Researcher: How does a small protein grip a surface that mixes greasy side chains, charged groups and exposed backbone, when every polar group it covers must give up water? The target is a TonB C-terminal domain-containing protein from Betaproteobacteria, and the binder is a 66-residue minibinder.

Target: MLYAEAWARKIQLNMTFDMVREAAQKPHTDPLVTVAIRSDGSVESVTFVRPSGVPELDAAIRRIVQSQAPYPPFPPGLARDYDVVEIRRTWFFDMAVRLY

Starting binder: MYTVEIEDEDGNVTTLEFPAAEIFGNDDFFSRLARELGLEPGAWYYVRISNPDEPRSIDRRLRVRQ

Backbone model:
Amino acid sequence: MLYAEAWARKIQLNMTFDMVREAAQKPHTDPLVTVAIRSDGSVESVTFVRPSGVPELDAAIRRIVQSQAPYPPFPPGLARDYDVVEIRRTWFFDMAVRLY
Amino acid sequence: MYTVEIEDEDGNVTTLEFPAAEIFGNDDFFSRLARELGLEPGAWYYVRISNPDEPRSIDRRLRVRQ
């Protein structure tokens, strides 16, 4: 399993919808979020390519990502030549947090 | 066979093909790309991995170590 896929799975498995429930009930777009992860598993940045339009929801997304840091460090086959991976996903808040 | 597209900061795209086992069955695939393509230290590359039989590509942007 590639690093970015494992990262997205961790977010989905470790989330409770309760963290975002009230904010996600407001009309919003499905935000497109780039998370930059350093080779040591720390978060370099969280960037909203397309924000949700609901500041409280966007703040919750930042909190979700930061609260689960540090992430696993890069495996040797990635760490040897790369120091940052950007993981860009659309976030959906239907009945649970899903990342695509 | 999966298509692997690598785009540099100037928009130049290199397109390669690999069987699934070489991408997903080997944890040094991305280091292989860096060495075989001579990727520039400190530069960013956009990598897309796709197969016509799958609805989604795997996309990521990677920075090569200084």

Modeller: The structures and binding effects here are all computed, not measured. Each design is compared with the template, the best binder so far.

Researcher: If we make F24I in the binder's first helix, do we lose affinity?

Modeller: Yes, predicted affinity falls. F24 rests against target L2, whereas isoleucine finds no steady partner, perhaps because it lacks the ring's reach. New contacts elsewhere, including a salt bridge from binder D28 to target R80, do not compensate. F24 stays.

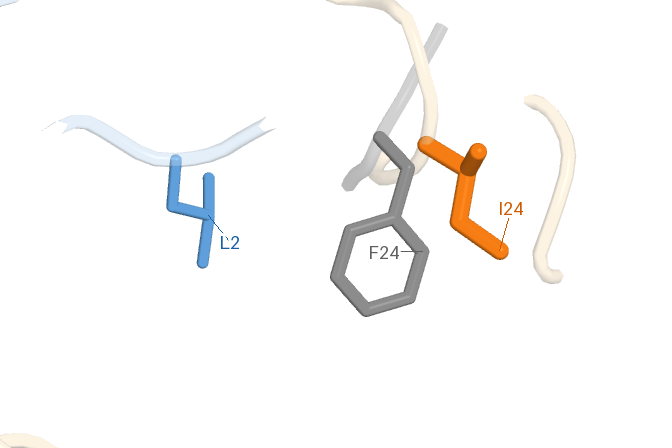
F24I beside target L2, with the old side chain gray, the new one orange and target residues blue. Dashes in these pictures mark polar contacts in a single prediction; the text goes by what most predictions agree on, which may be fewer bonds.

Researcher: Does the R63M variant hold on to the target more tightly?

Modeller: Seemingly not; its predicted grip loosens greatly. On the binder's fourth strand, R63 forms salt bridges with target E44 and D83, pairs its backbone with D83 and V84, and lies against V84. Methionine is uncharged, which may explain the loss, but this design has no reliable bound structure to inspect. R63 stays.

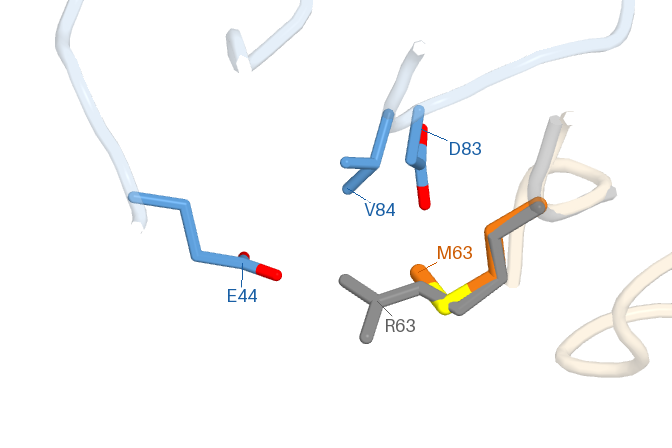
R63M with target E44, D83 and V84.

Researcher: With A34I, would the binder hold on more firmly?

Modeller: No, far less firmly in the prediction. A34, in the second helix, sits against target D81 and Y82. Isoleucine yields no trustworthy complex, so crowding by its branched side chain is only an inference. The template keeps alanine.

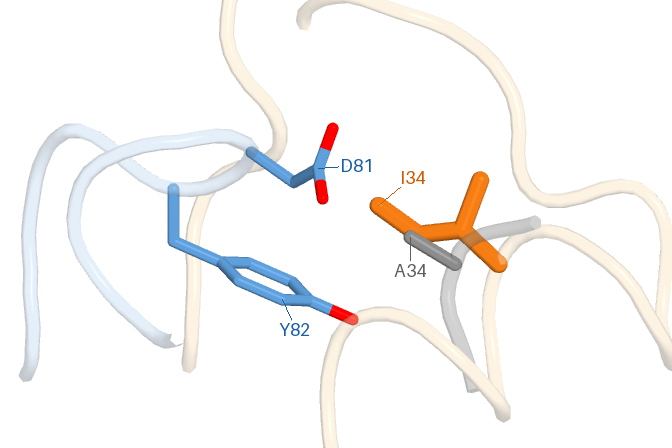
A34I beside target D81 and Y82.

Researcher: If we make S31K in that same helix, do we lose affinity?

Modeller: Yes, computed affinity falls sharply. S31 hydrogen-bonds to target D81 and the backbone of G77. With lysine, the binder cannot be placed with any certainty. A long, charged chain probably cannot reproduce a small hydroxyl's close bonding, and serine remains.

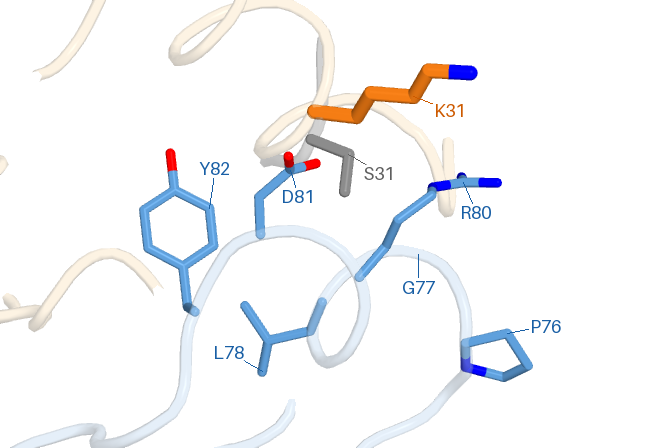
S31K near target G77, R80 and D81.

Researcher: Does the R60Q variant hold on more tightly?

Modeller: Seemingly yes; predicted binding improves, and this becomes the template. R60, on the fourth strand, only grazes target L2, A4, E5 and E86. Glutamine hydrogen-bonds to the backbone of target A4 and nestles against A4 and V85, while binder D59 gains a salt bridge to target R89. A shorter, neutral amide appears to fit this spot better.

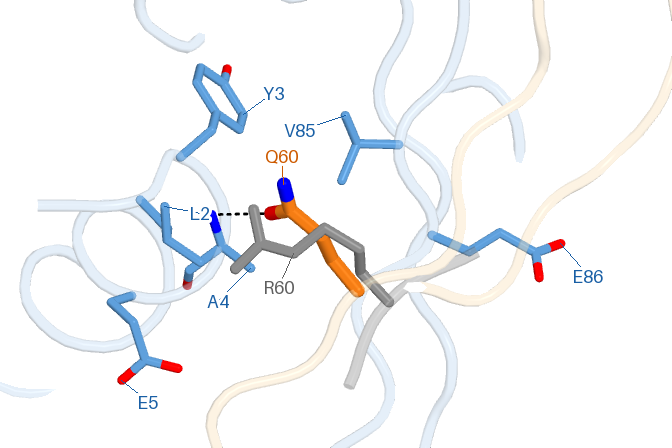
R60Q among target L2, A4, E5, V85 and E86.

Researcher: With R61K next door, would the binder hold on more firmly?

Modeller: No, it is expected to hold about as firmly as before. Both residues pair backbones with target E86 and form a salt bridge to it, and lysine also leans against it. Either positive group seems to serve, so R61 stays.

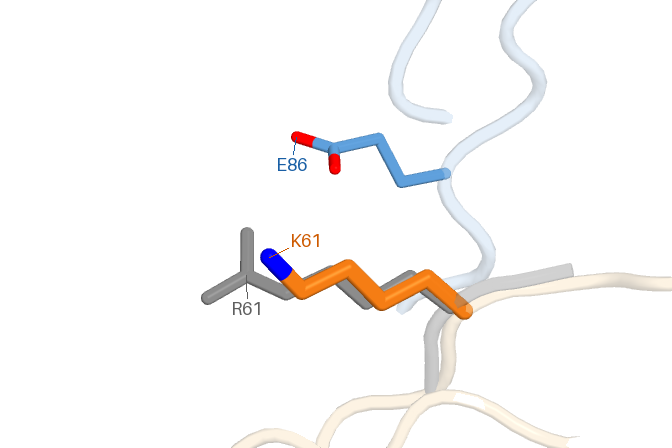
R61K beside target E86.

Researcher: If we make W44K, do we lose affinity?

Modeller: Yes, modelled affinity falls. W44, on the third strand, covers target V84 and E86. Lysine trades that packing for a salt bridge to E86, apparently a poor exchange for the broad ring. The change is dropped.

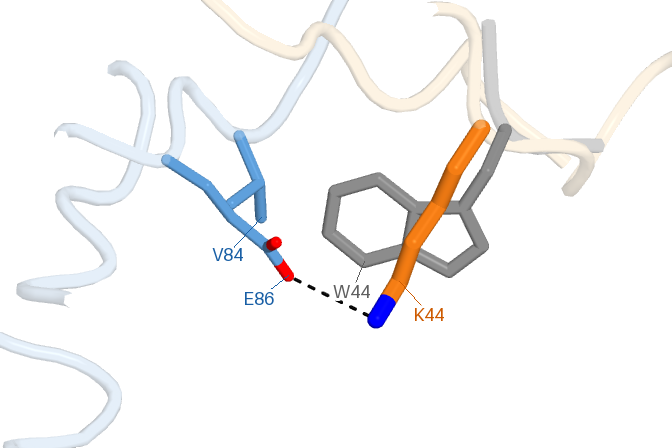
W44K with target V84 and E86.

Researcher: Does the R63E variant grip more tightly?

Modeller: Seemingly not; its computed grip is much looser. The backbone bonds and V84 packing survive, but both salt bridges vanish, and glutamate puts negative charge beside target D83, where repulsion is likely. Binder L39, D59 and R65 lose contacts too. The template retains arginine.

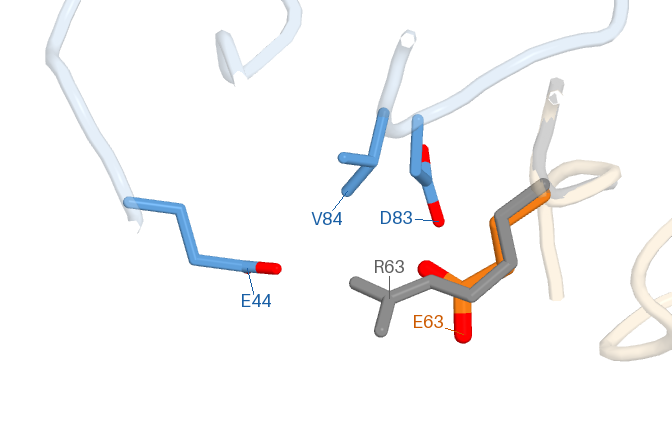
R63E with target E44, D83 and V84.

Researcher: Would L62Q make the binder hold on more firmly?

Modeller: No, less firmly, by prediction. L62, on the fourth strand, touches target Y82 and V85. Glutamine keeps only Y82, and binder L39 loses its own contact with that ring. This greasy patch probably suits a hydrocarbon better than an amide. Leucine stays.

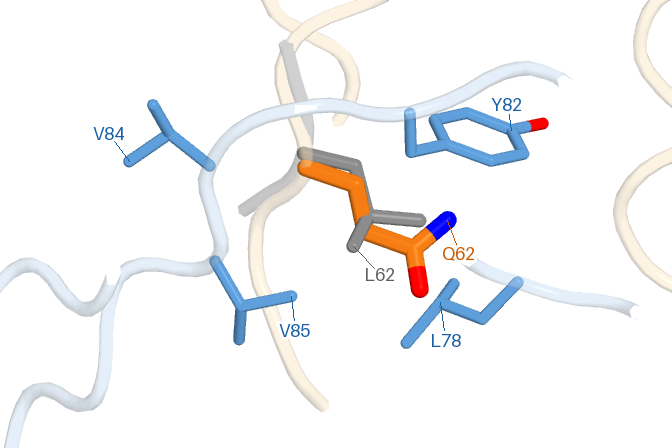
L62Q among target L78, Y82, V84 and V85.

Researcher: If we make L39F, do we lose affinity?

Modeller: No, we gain predicted affinity, and F39 joins Q60 in the template. Both side chains reach from a binder loop to target Y82, though an aromatic ring may fit the tyrosine better. Elsewhere, binder D27 meets target P75, while the binder loses the D59 salt bridge and the Q60 hydrogen bond, so the contacts alone don't settle the reason.

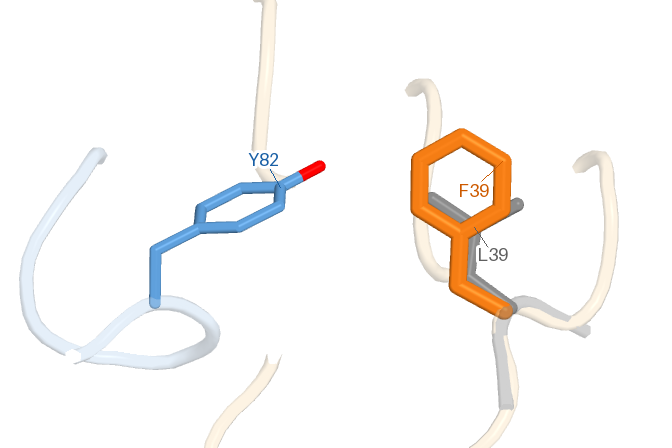
L39F beside target Y82.

Researcher: Does the Q60K variant hold on more tightly?

Modeller: Seemingly not; its modelled grip loosens. Lysine forms a salt bridge with target E5 but gives up glutamine's packing against A4 and V85. As with the original arginine, a long positive side chain seems less useful here than a close fit. Q60 stays.

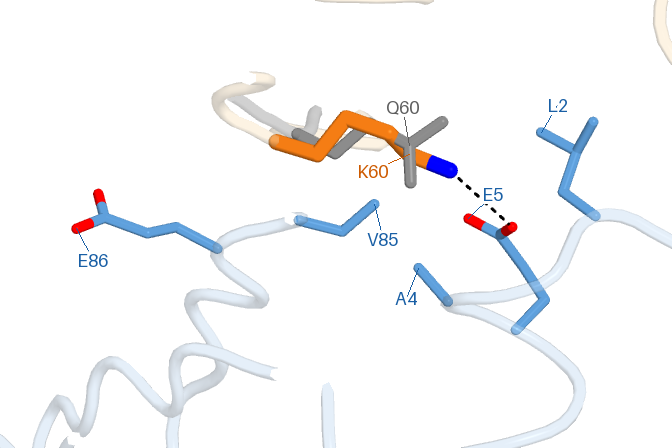
Q60K near target A4, E5 and V85.

Researcher: With D28S, would the binder hold on more firmly?

Modeller: No, the predicted hold is about the same. Either residue in this binder loop merely brushes target G77 and R80, which may be why the swap matters little. Binder Q60 regains its hydrogen bond to target A4, but the template is unchanged.

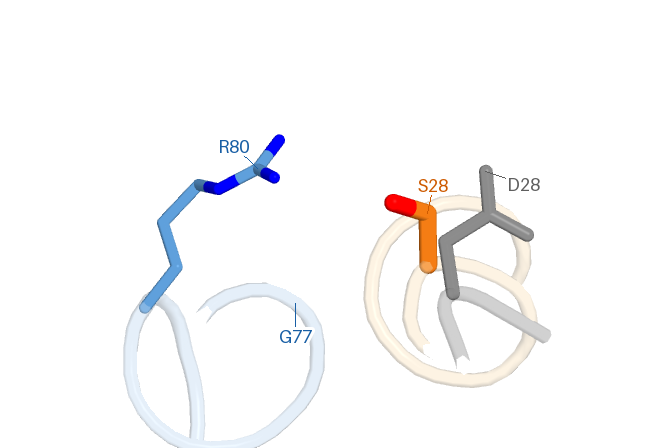
D28S near target G77 and R80.

Researcher: If we make R65K, do we lose affinity?

Modeller: No, computed affinity rises, and K65 enters the template. Near the binder's end, lysine keeps arginine's hydrogen bonds to the backbone of target A79 and D81, and its packing along D81, Y82 and D83. A hydrogen bond to target S39 disappears, as does binder Q60's contact with target V85. These contacts don't explain the gain.

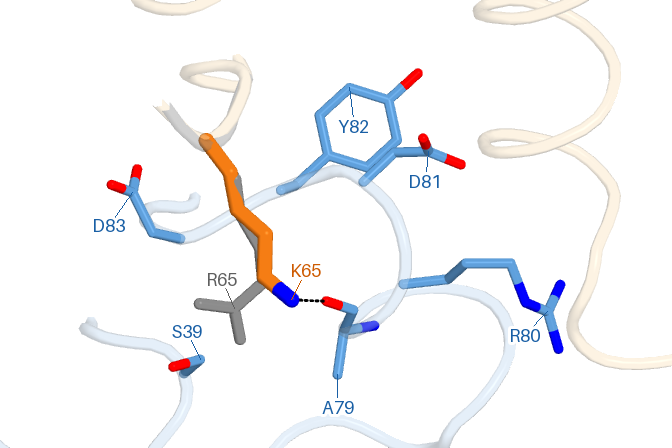
R65K with target S39, A79, D81, Y82 and D83.

Researcher: Does the L62S variant hold on more tightly?

Modeller: Seemingly not; its predicted grip weakens greatly. Like glutamine, serine touches target Y82 but loses V85. Binder F24 also parts from target L2, and binder D59 loses a backbone hydrogen bond to target R89. Despite a few new contacts elsewhere, a small polar residue probably leaves this patch underfilled. L62 remains.

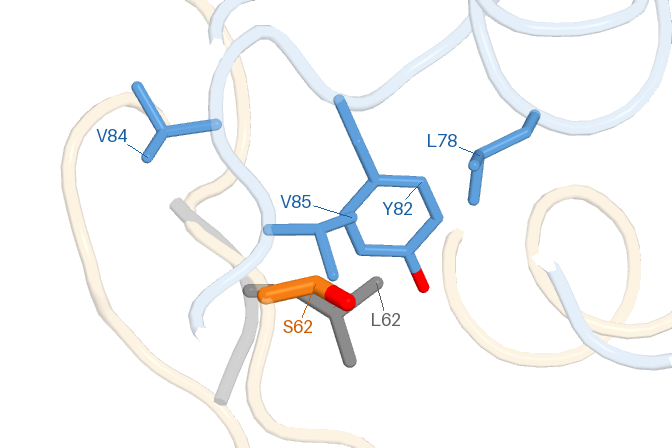
L62S among target L78, Y82, V84 and V85.

Researcher: Would R61H give a firmer hold?

Modeller: No, a weaker one is predicted. Histidine keeps the backbone pairing and packing with target E86, but a hydrogen bond replaces the salt bridge. Histidine is mostly neutral and lysine is tolerated, which suggests that positive charge matters, although contacts also shift elsewhere. R61 stays.

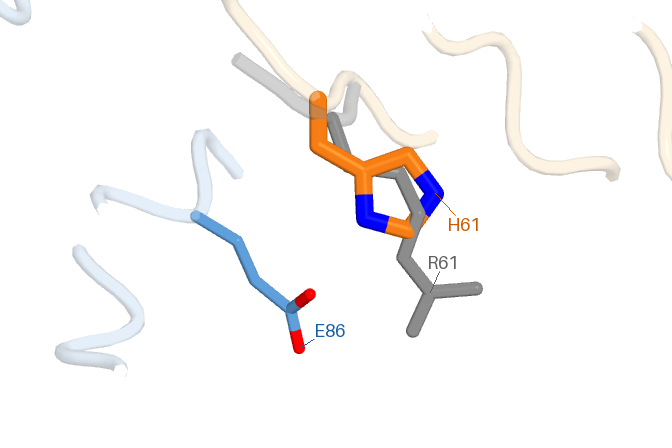
R61H beside target E86.

Researcher: If we make R63I, do we lose affinity?

Modeller: Yes, predicted affinity falls steeply, and arginine stays. Isoleucine preserves the backbone bonds and lies against target V84 and E86, but the salt bridges from this position to E44 and D83 are gone. Binder W44 also loses V84 and E86, perhaps displaced. A new bridge from binder K65 to target D83 does not make up the difference.

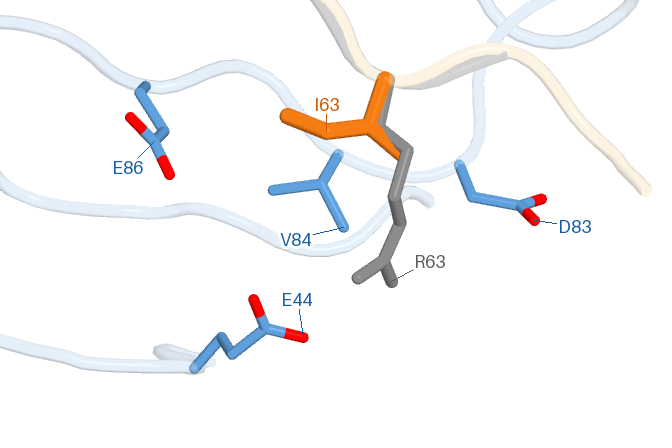
R63I with target E44, D83, V84 and E86.

Researcher: Which design comes out best overall?

Modeller: The one combining R60Q, L39F and R65K. It is predicted to bind far better than the start, with a confidently modelled interface.

Final binder: MYTVEIEDEDGNVTTLEFPAAEIFGNDDFFSRLARELGFEPGAWYYVRISNPDEPRSIDQRLRVKQ

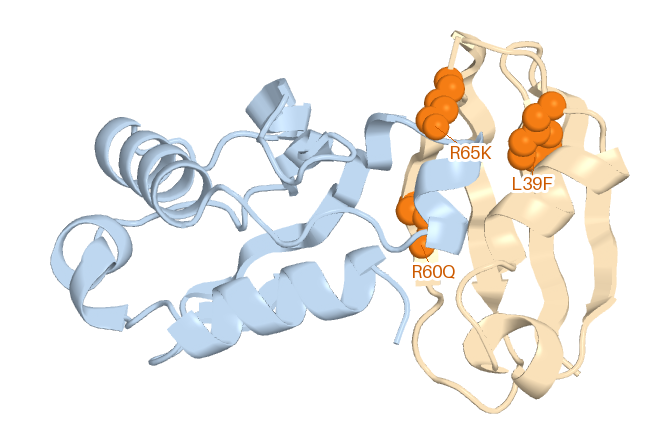
The whole final complex, with the target pale blue, the binder pale orange and the changed side chains F39, Q60 and K65 as orange spheres.

Researcher: What does this target want from a binder?

Modeller: The predictions favor a binder strand that pairs with the backbone of target D83, V84 and E86 and supplies positive charge to the nearby acids. That means arginine at binder position 63, facing target E44 and D83, and arginine or lysine at 61, facing E86.

They also favor hydrophobic cover: binder L62 against target Y82 and V85, and aromatic rings at 39, 44 and 24 against target Y82, V84 and L2 respectively. The binder does best with small S31 and A34 in its second helix, neutral glutamine at 60 and lysine at 65.

The predictions argue against bulk at 31 or 34, polar residues at 62, and removing or reversing the charge at 63. They also discourage giving up packing for a new salt bridge, as lysine does at both 44 and 60.